Target, a regulatory protein from Gammaproteobacteria (possibly one domain of it): MENLKHIIDSLGAAKVADLCGLSVRAVYKWRTSNSLPRTEYTGETRYSEILSQALEGSVSAEEIRHFSKPIKSGSAIIA

Starting antibody Fv: VH: QVQLQESGPGLVKPSETLSLTCAVSGHSISSGYLWGWIRQPPGRGLEWIGSIYYTGNTPTNPSLKSRATISVDTSKNQFSLKLNSVTAADTAVYYCAREDLLREAVDYWGQGTLVTVSS VL: DIQLTQSPSFLSASVGDRVTIICRASQGSDDPVAWYQQKPGKAPKLLIYANDILESGVPSRFSGSGSGTEFTLTISSLQPEDFATYYCQQDTDDGLTFGQGTKVEIK

The two are predicted to dock like this:
Amino acid sequence: MENLKHIIDSLGAAKVADLCGLSVRAVYKWRTSNSLPRTEYTGETRYSEILSQALEGSVSAEEIRHFSKPIKSGSAIIA
Amino acid sequence: QVQLQESGPGLVKPSETLSLTCAVSGHSISSGYLWGWIRQPPGRGLEWIGSIYYTGNTPTNPSLKSRATISVDTSKNQFSLKLNSVTAADTAVYYCAREDLLREAVDYWGQGTLVTVSS
Amino acid sequence: DIQLTQSPSFLSASVGDRVTIICRASQGSDDPVAWYQQKPGKAPKLLIYANDILESGVPSRFSGSGSGTEFTLTISSLQPEDFATYYCQQDTDDGLTFGQGTKVEIK
């Protein structure tokens, strides 16, 4: 059961924020949505590589991007 | 239904600490929401102060980070604000708030409490 | 550090008018905008989130649009109960930021 929530909980939100150069609030958005931002999928950011390195490669960056893909805009509303 | 209610002294002297508590009913504070403080000086706009996740992490407005402390008491279903070294510029209506990170918005507000900083 | 600037800051309109309020972000981003209505002596009330999604219970005369740096709130037919101040808001990496507000008076 790999997912972004588990990764963030395992590393700790404060550590993820520090490693990625983000606020803790931004990392809580990722945890809540279980997704990385659109910029990760355009190649503008490399957060999945940073997370993979922090996990010492136990989950690859490609795997992290795969299961962290955001739901389409408009369908991200919780039912 | 979710309700948020601010409490605390309405008058604080300059240089002292402003202290407020928000009681949350109808929902557990140990949820996936952030719990925040937003203030509004009389006749002015809204300013986010900071928030707390129930695990203790407190994202805070950079302009207030040196003076603001936000804490949570999950056993009482409450969260609190302390703002140190207040001046007249800190006079405002203070709102507690529930921040929904999926909608990226505040969906519940307290009724607000006026805190006046005056000698 | 993203700043939101609303225009106009103040407007006067008649019942039935179409009202448009603009919120402009100092930097473009994928961060969505929320809109709030605040009546005197009351807490703000969420109207719209995610740029254009109406909060439950909000009348359909309210609508939102925009992306990037410019966002709009539209009231298609102004009603007497719409006399209020309106705020836009983004949820940024540094937290919530609010526009300075637009006060709508009914003429």

The site is mostly helical and rich in positive charge. It takes in the target's A13, A14 and D18, the stretch V24, R25, A26, Y28, K29, R31 and T32, and the loop residues S23 and K72. Antibody residues are always marked heavy or light and are numbered sequentially along each chain, while residues without a chain label belong to the target. All structures and binding outcomes here are computed, and none has been measured. The starting design, which cannot be placed reliably on the target, serves as the initial running best.

The first candidate makes the replacement heavy L101I in CDR-H3, and computed binding goes down. Isoleucine keeps leucine's size and hydrophobic character but branches closer to the backbone. Neither version has a dependable pose, so contacts cannot explain the difference. The leucine stays.

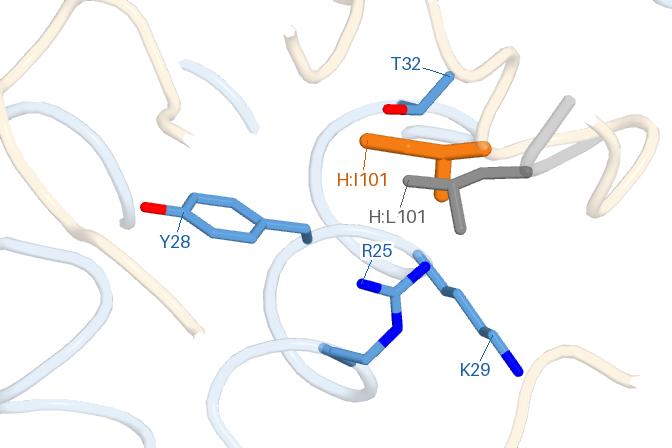
Heavy L101I beside target R25, Y28, K29 and T32, with the old side chain in gray, the new one in orange and target residues in blue. The close-ups each come from a single predicted structure, whose polar contacts are dashed; some don't hold up in repeat predictions, and the text doesn't count them.

Light D31Y, in CDR-L1, is predicted to be helpful. The complex now has a credible pose, in which the tyrosine just grazes K29. An aromatic ring can lie against the hydrocarbon part of a lysine, but so faint a contact does not account for the gain by itself. This candidate becomes the running best, and heavy Y53, L101 and their neighbors can now be read against a modelled interface.

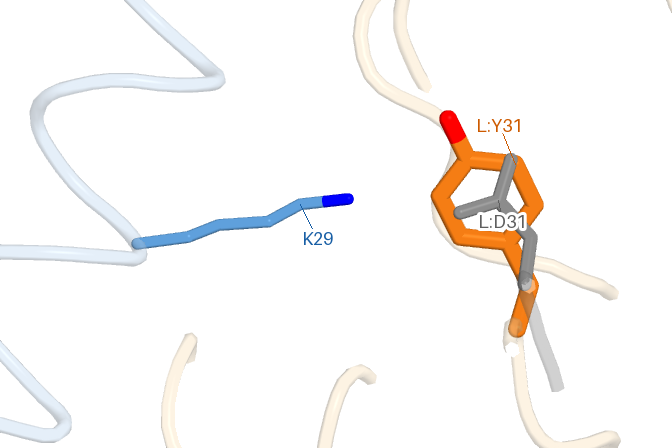
Light D31Y and target K29.

With heavy Y53S in CDR-H2, computed binding goes down sharply. The tyrosine rests against the target's Y28, and with serine in its place the pose becomes uncertain. Serine keeps a hydroxyl but has neither the reach nor the flat surface of the ring, which suggests that the aromatic contact helps seat this loop. The tyrosine is kept.

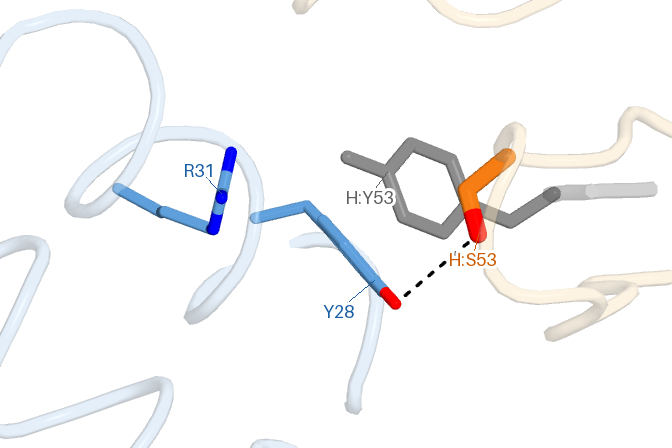
Heavy Y53S with target Y28 and R31.

Heavy L102E, in CDR-H3, is predicted to be harmful. Both leucine and glutamate lie against T32, so the contacts alone do not explain the decline. The glutamate shows no salt bridge here, and it may be bringing a charge to the interface without a partner to pay for it. The running best is unchanged.

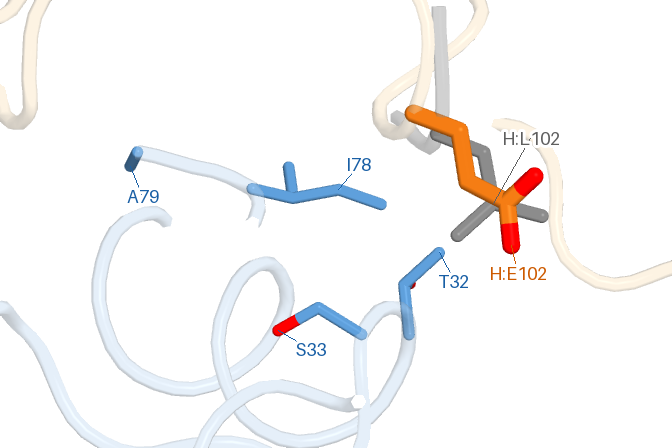
Heavy L102E near target T32 and S33.

The replacement heavy L101Y is predicted to be very harmful. In the running best, the leucine nestles against Y28 and T32, whereas the tyrosine variant has no trustworthy pose. A longer, rigid ring may not fit that space. Since isoleucine also fared worse in the starting design, the position seems to depend on leucine's particular shape more than on hydrophobicity alone, and leucine is retained.

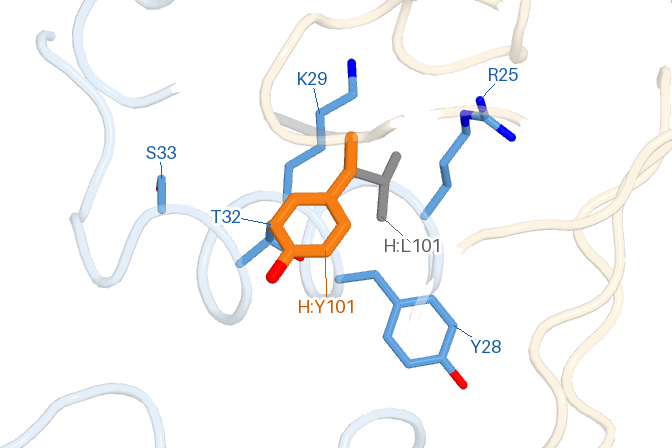
Heavy L101Y, laid onto the earlier design's pose, among target R25, Y28, K29 and T32.

Computed binding goes down with light D93E in CDR-L3. The aspartate hydrogen-bonds to S23 through its backbone, sits against A26 and forms a salt bridge with K29. Glutamate keeps the backbone bond and adds hydrogen bonds to S23, but gives up both A26 and K29. The extra methylene appears to carry the same charge to a less useful spot, so the aspartate remains.

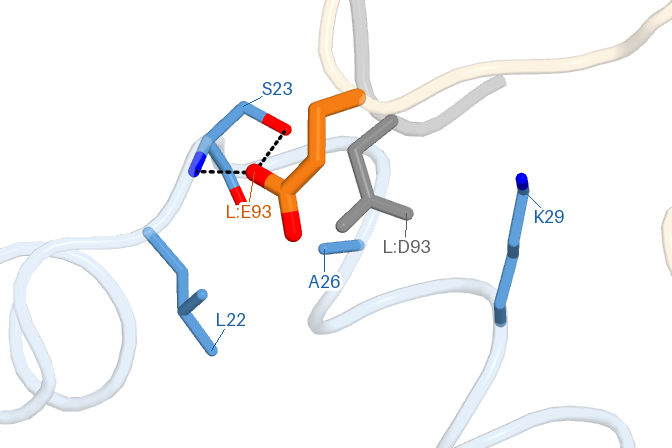
Light D93E with target S23, A26 and K29.

Heavy S51T, in CDR-H2, is predicted to be harmful. The serine hydrogen-bonds to R25, and the threonine variant cannot be positioned with confidence. Threonine still offers a hydroxyl, but its added methyl may crowd the arginine or turn the hydroxyl away from it. The replacement is dropped.

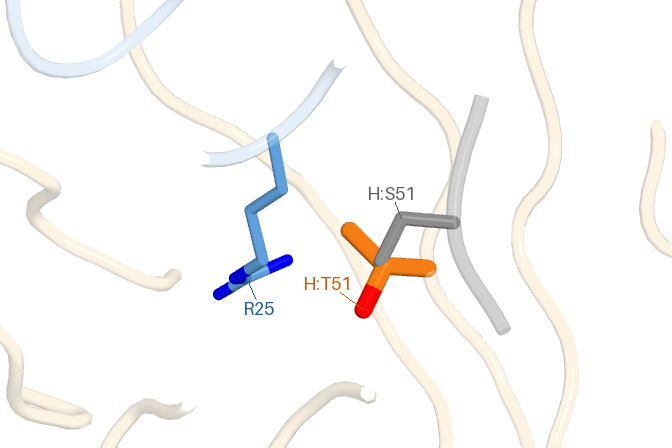
Heavy S51T and target R25.

When light D91T is made in CDR-L3, computed binding goes down. This aspartate forms salt bridges with both R25 and K29, and its backbone also hydrogen-bonds to K29. With threonine, no reliable pose remains. A neutral hydroxyl is probably a poor substitute for a carboxylate between these positive side chains, and the running best keeps its aspartate.

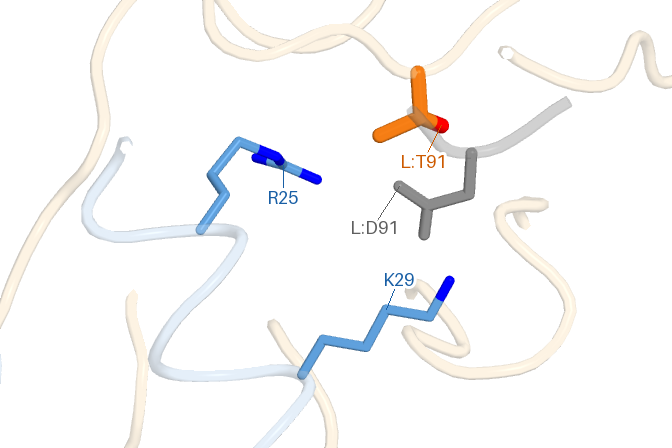
Light D91T with target R25 and K29.

The next candidate combines heavy N57H and P59D in CDR-H2 with heavy L102E and A105V in CDR-H3, and the set is predicted to be helpful. Heavy H57 does what the asparagine did, touching V24 and Y28 and hydrogen-bonding to Y28. Heavy D59 keeps the proline's contact with R25 and adds a salt bridge to it. Heavy E102 only brushes T32, where the leucine sat more firmly, and heavy position 105 has no steady target contact as either alanine or valine. Nearby, heavy E104 comes to rest against K29.

The new salt bridge is chemically appealing, but no single replacement can take the credit. Heavy L102E was unfavorable alone, so either its partners outweigh it or it behaves differently in their company. All four replacements pass into the new running best.

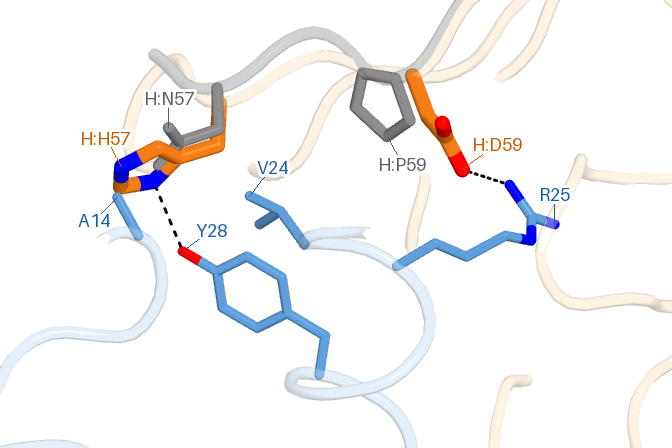
Heavy N57H and P59D with target A14, V24, R25 and Y28.

Heavy L34R in CDR-H1, heavy E99N and L101S in CDR-H3, and light D91S are applied together, and computed binding goes down steeply. Beforehand, heavy L34 leans on R25, heavy E99 forms a salt bridge with it, heavy L101 covers Y28 and T32, and light D91 pairs with R25 and K29. Afterward the pose is undetermined. The set removes acidic partners of R25, puts a positive charge beside it and shrinks a hydrophobic contact. Any of these could contribute, and their effects cannot be separated. None is carried forward.

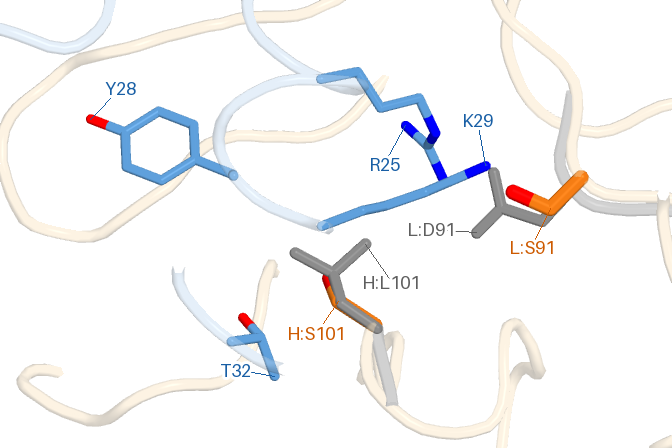
Heavy L101S and light D91S, laid onto the earlier design's pose, with target R25, Y28, K29 and T32.

Heavy D59S is predicted to be harmless, leaving computed binding about level. The salt bridge to R25 disappears and the serine hardly reaches the arginine. Elsewhere, light D93 regains a salt bridge with K29, while light D30 loses contact with R38. The bridge from heavy D59 therefore looks dispensable, perhaps because other acids already serve R25 or because the changes offset each other. With no clear gain, the running best keeps heavy D59.

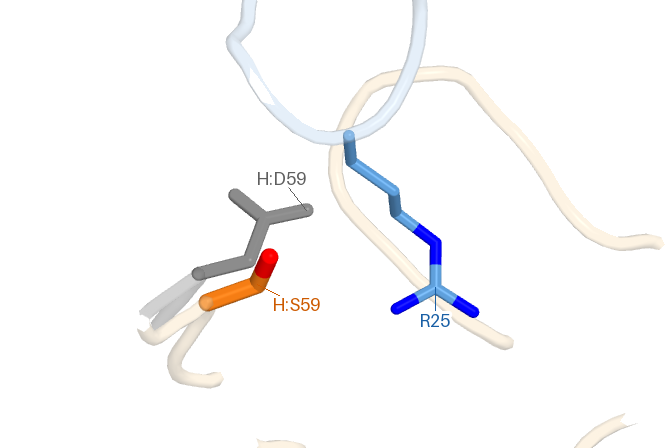
Heavy D59S and target R25.

For light D91W, computed binding goes down. Tryptophan lies against R25 and preserves the backbone hydrogen bond to K29, but the salt bridges to both are gone and the pose shifts. Heavy Y53 picks up V24, and heavy T55 and H57 reach A14 while giving up their hydrogen bonds to Y28. Heavy H57 loses its packing there too. Small threonine and bulky tryptophan both fall short at light position 91, which points to the missing negative charge as the shared problem. The aspartate stays.

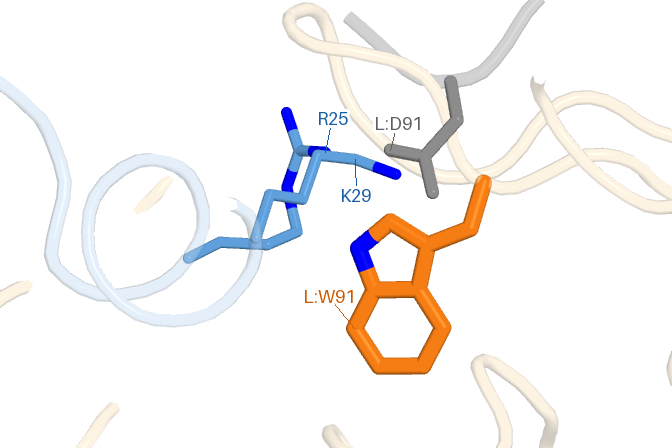
Light D91W with target R25 and K29.

A candidate carrying heavy Y53W, D59P and E99V along with light L96I in CDR-L3 is predicted to be very harmful. In the running best, heavy Y53 meets Y28, heavy D59 and E99 each form a salt bridge with R25, and light L96 skims the same arginine. The variant has no dependable pose. Because serine is tolerated at heavy position 59, losing that charge alone is an unlikely explanation. Losing heavy E99 as well, or enlarging the ring beside Y28, could matter more, but neither is isolated. The whole set is discarded.

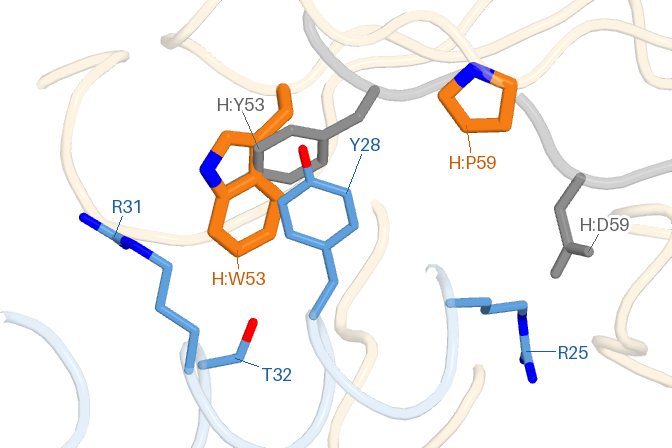
Heavy Y53W and D59P with target R25, Y28, R31 and T32.

With light G95R in CDR-L3, computed binding goes up by a large margin. Like the glycine, the arginine makes only glancing contact with R25, so its direct contacts do not explain the result. The visible changes are in CDR-H2. Heavy Y53 gains contact with A14 and V24 and a hydrogen bond to Y28, while heavy T55 and H57 lose their hydrogen bonds to Y28 and heavy H57 stops resting on it. Replacing a flexible glycine may restrain CDR-L3 and alter how the antibody sits, though that is an inference. This candidate becomes the running best.

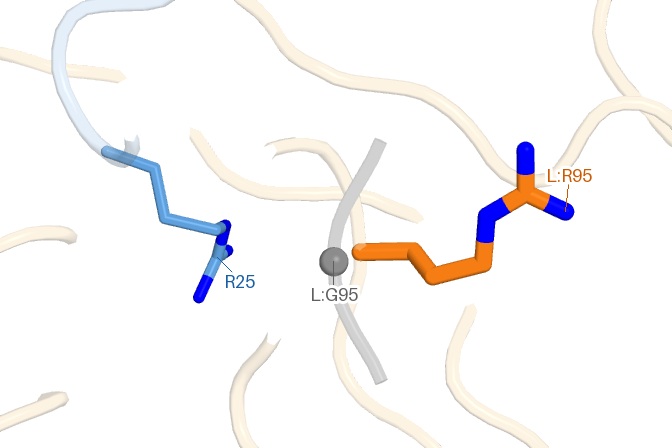
Light G95R and target R25.

Light D93G is predicted to be very harmful. In the current pose, the aspartate lies against A26, and its backbone hydrogen-bonds to S23 and to the backbone of A26. Glycine trades these for a backbone hydrogen bond to R25, and heavy Y53 also loses A14. Since both lengthening and removing this side chain cost the A26 contact, aspartate probably helps hold the loop in a shape that suits the target. It is retained.

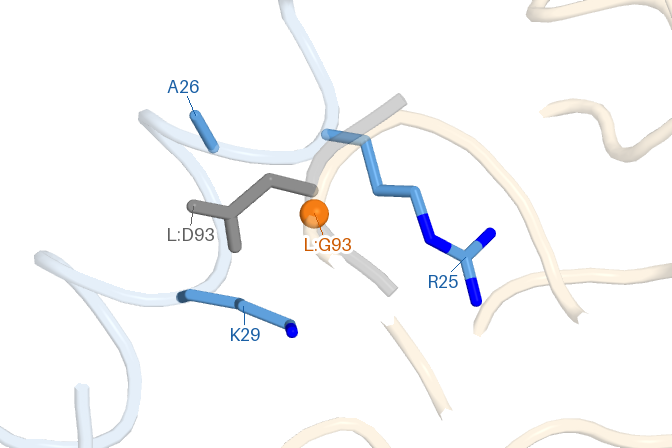
Light D93G with target R25, A26 and K29.

The best design overall is the light G95R candidate, which also carries light D31Y and heavy N57H, P59D, L102E and A105V. Its predicted binding is far better than that of the start, and its modelled interface is confident.

Final design: VH: QVQLQESGPGLVKPSETLSLTCAVSGHSISSGYLWGWIRQPPGRGLEWIGSIYYTGHTDTNPSLKSRATISVDTSKNQFSLKLNSVTAADTAVYYCAREDLEREVVDYWGQGTLVTVSS VL: DIQLTQSPSFLSASVGDRVTIICRASQGSDYPVAWYQQKPGKAPKLLIYANDILESGVPSRFSGSGSGTEFTLTISSLQPEDFATYYCQQDTDDRLTFGQGTKVEIK

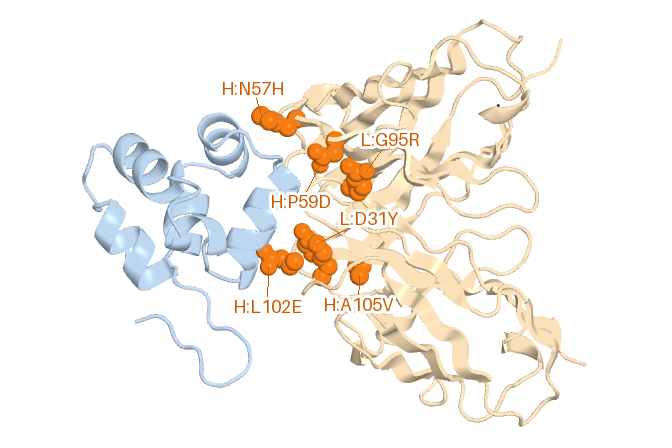
The whole final complex, with the target in pale blue, the antibody in pale orange and side chains that differ from the start as orange spheres.

The predictions favor a binder that surrounds R25 and K29 with well-placed acids. In the final model, light D91 bridges both, heavy E99 and the more expendable heavy D59 pair with R25, and heavy E104 pairs with K29. Heavy S51 gives R25 a hydrogen bond from a small side chain, while heavy L34 and light Y31 flank R25 and K29, respectively. Further salt bridges join heavy E102 to R31 and light D30 to K72, though their individual worth is not established.

On the less polar part of the site, the predictions favor tyrosine at heavy position 53, against A14, V24 and Y28, and leucine at heavy position 101, against R25 and Y28. Heavy T55 and H57 help cover A14, and the histidine hydrogen-bonds to D18. In CDR-L3, the preference is for aspartate at light position 93, beside S23 and A26, and for arginine over glycine at light position 95, apparently for an indirect reason. The changes to avoid are neutralizing light D91, cutting back the ring of heavy Y53, and changing the size or branching of heavy S51, heavy L101 or light D93, where even conservative replacements lower computed binding.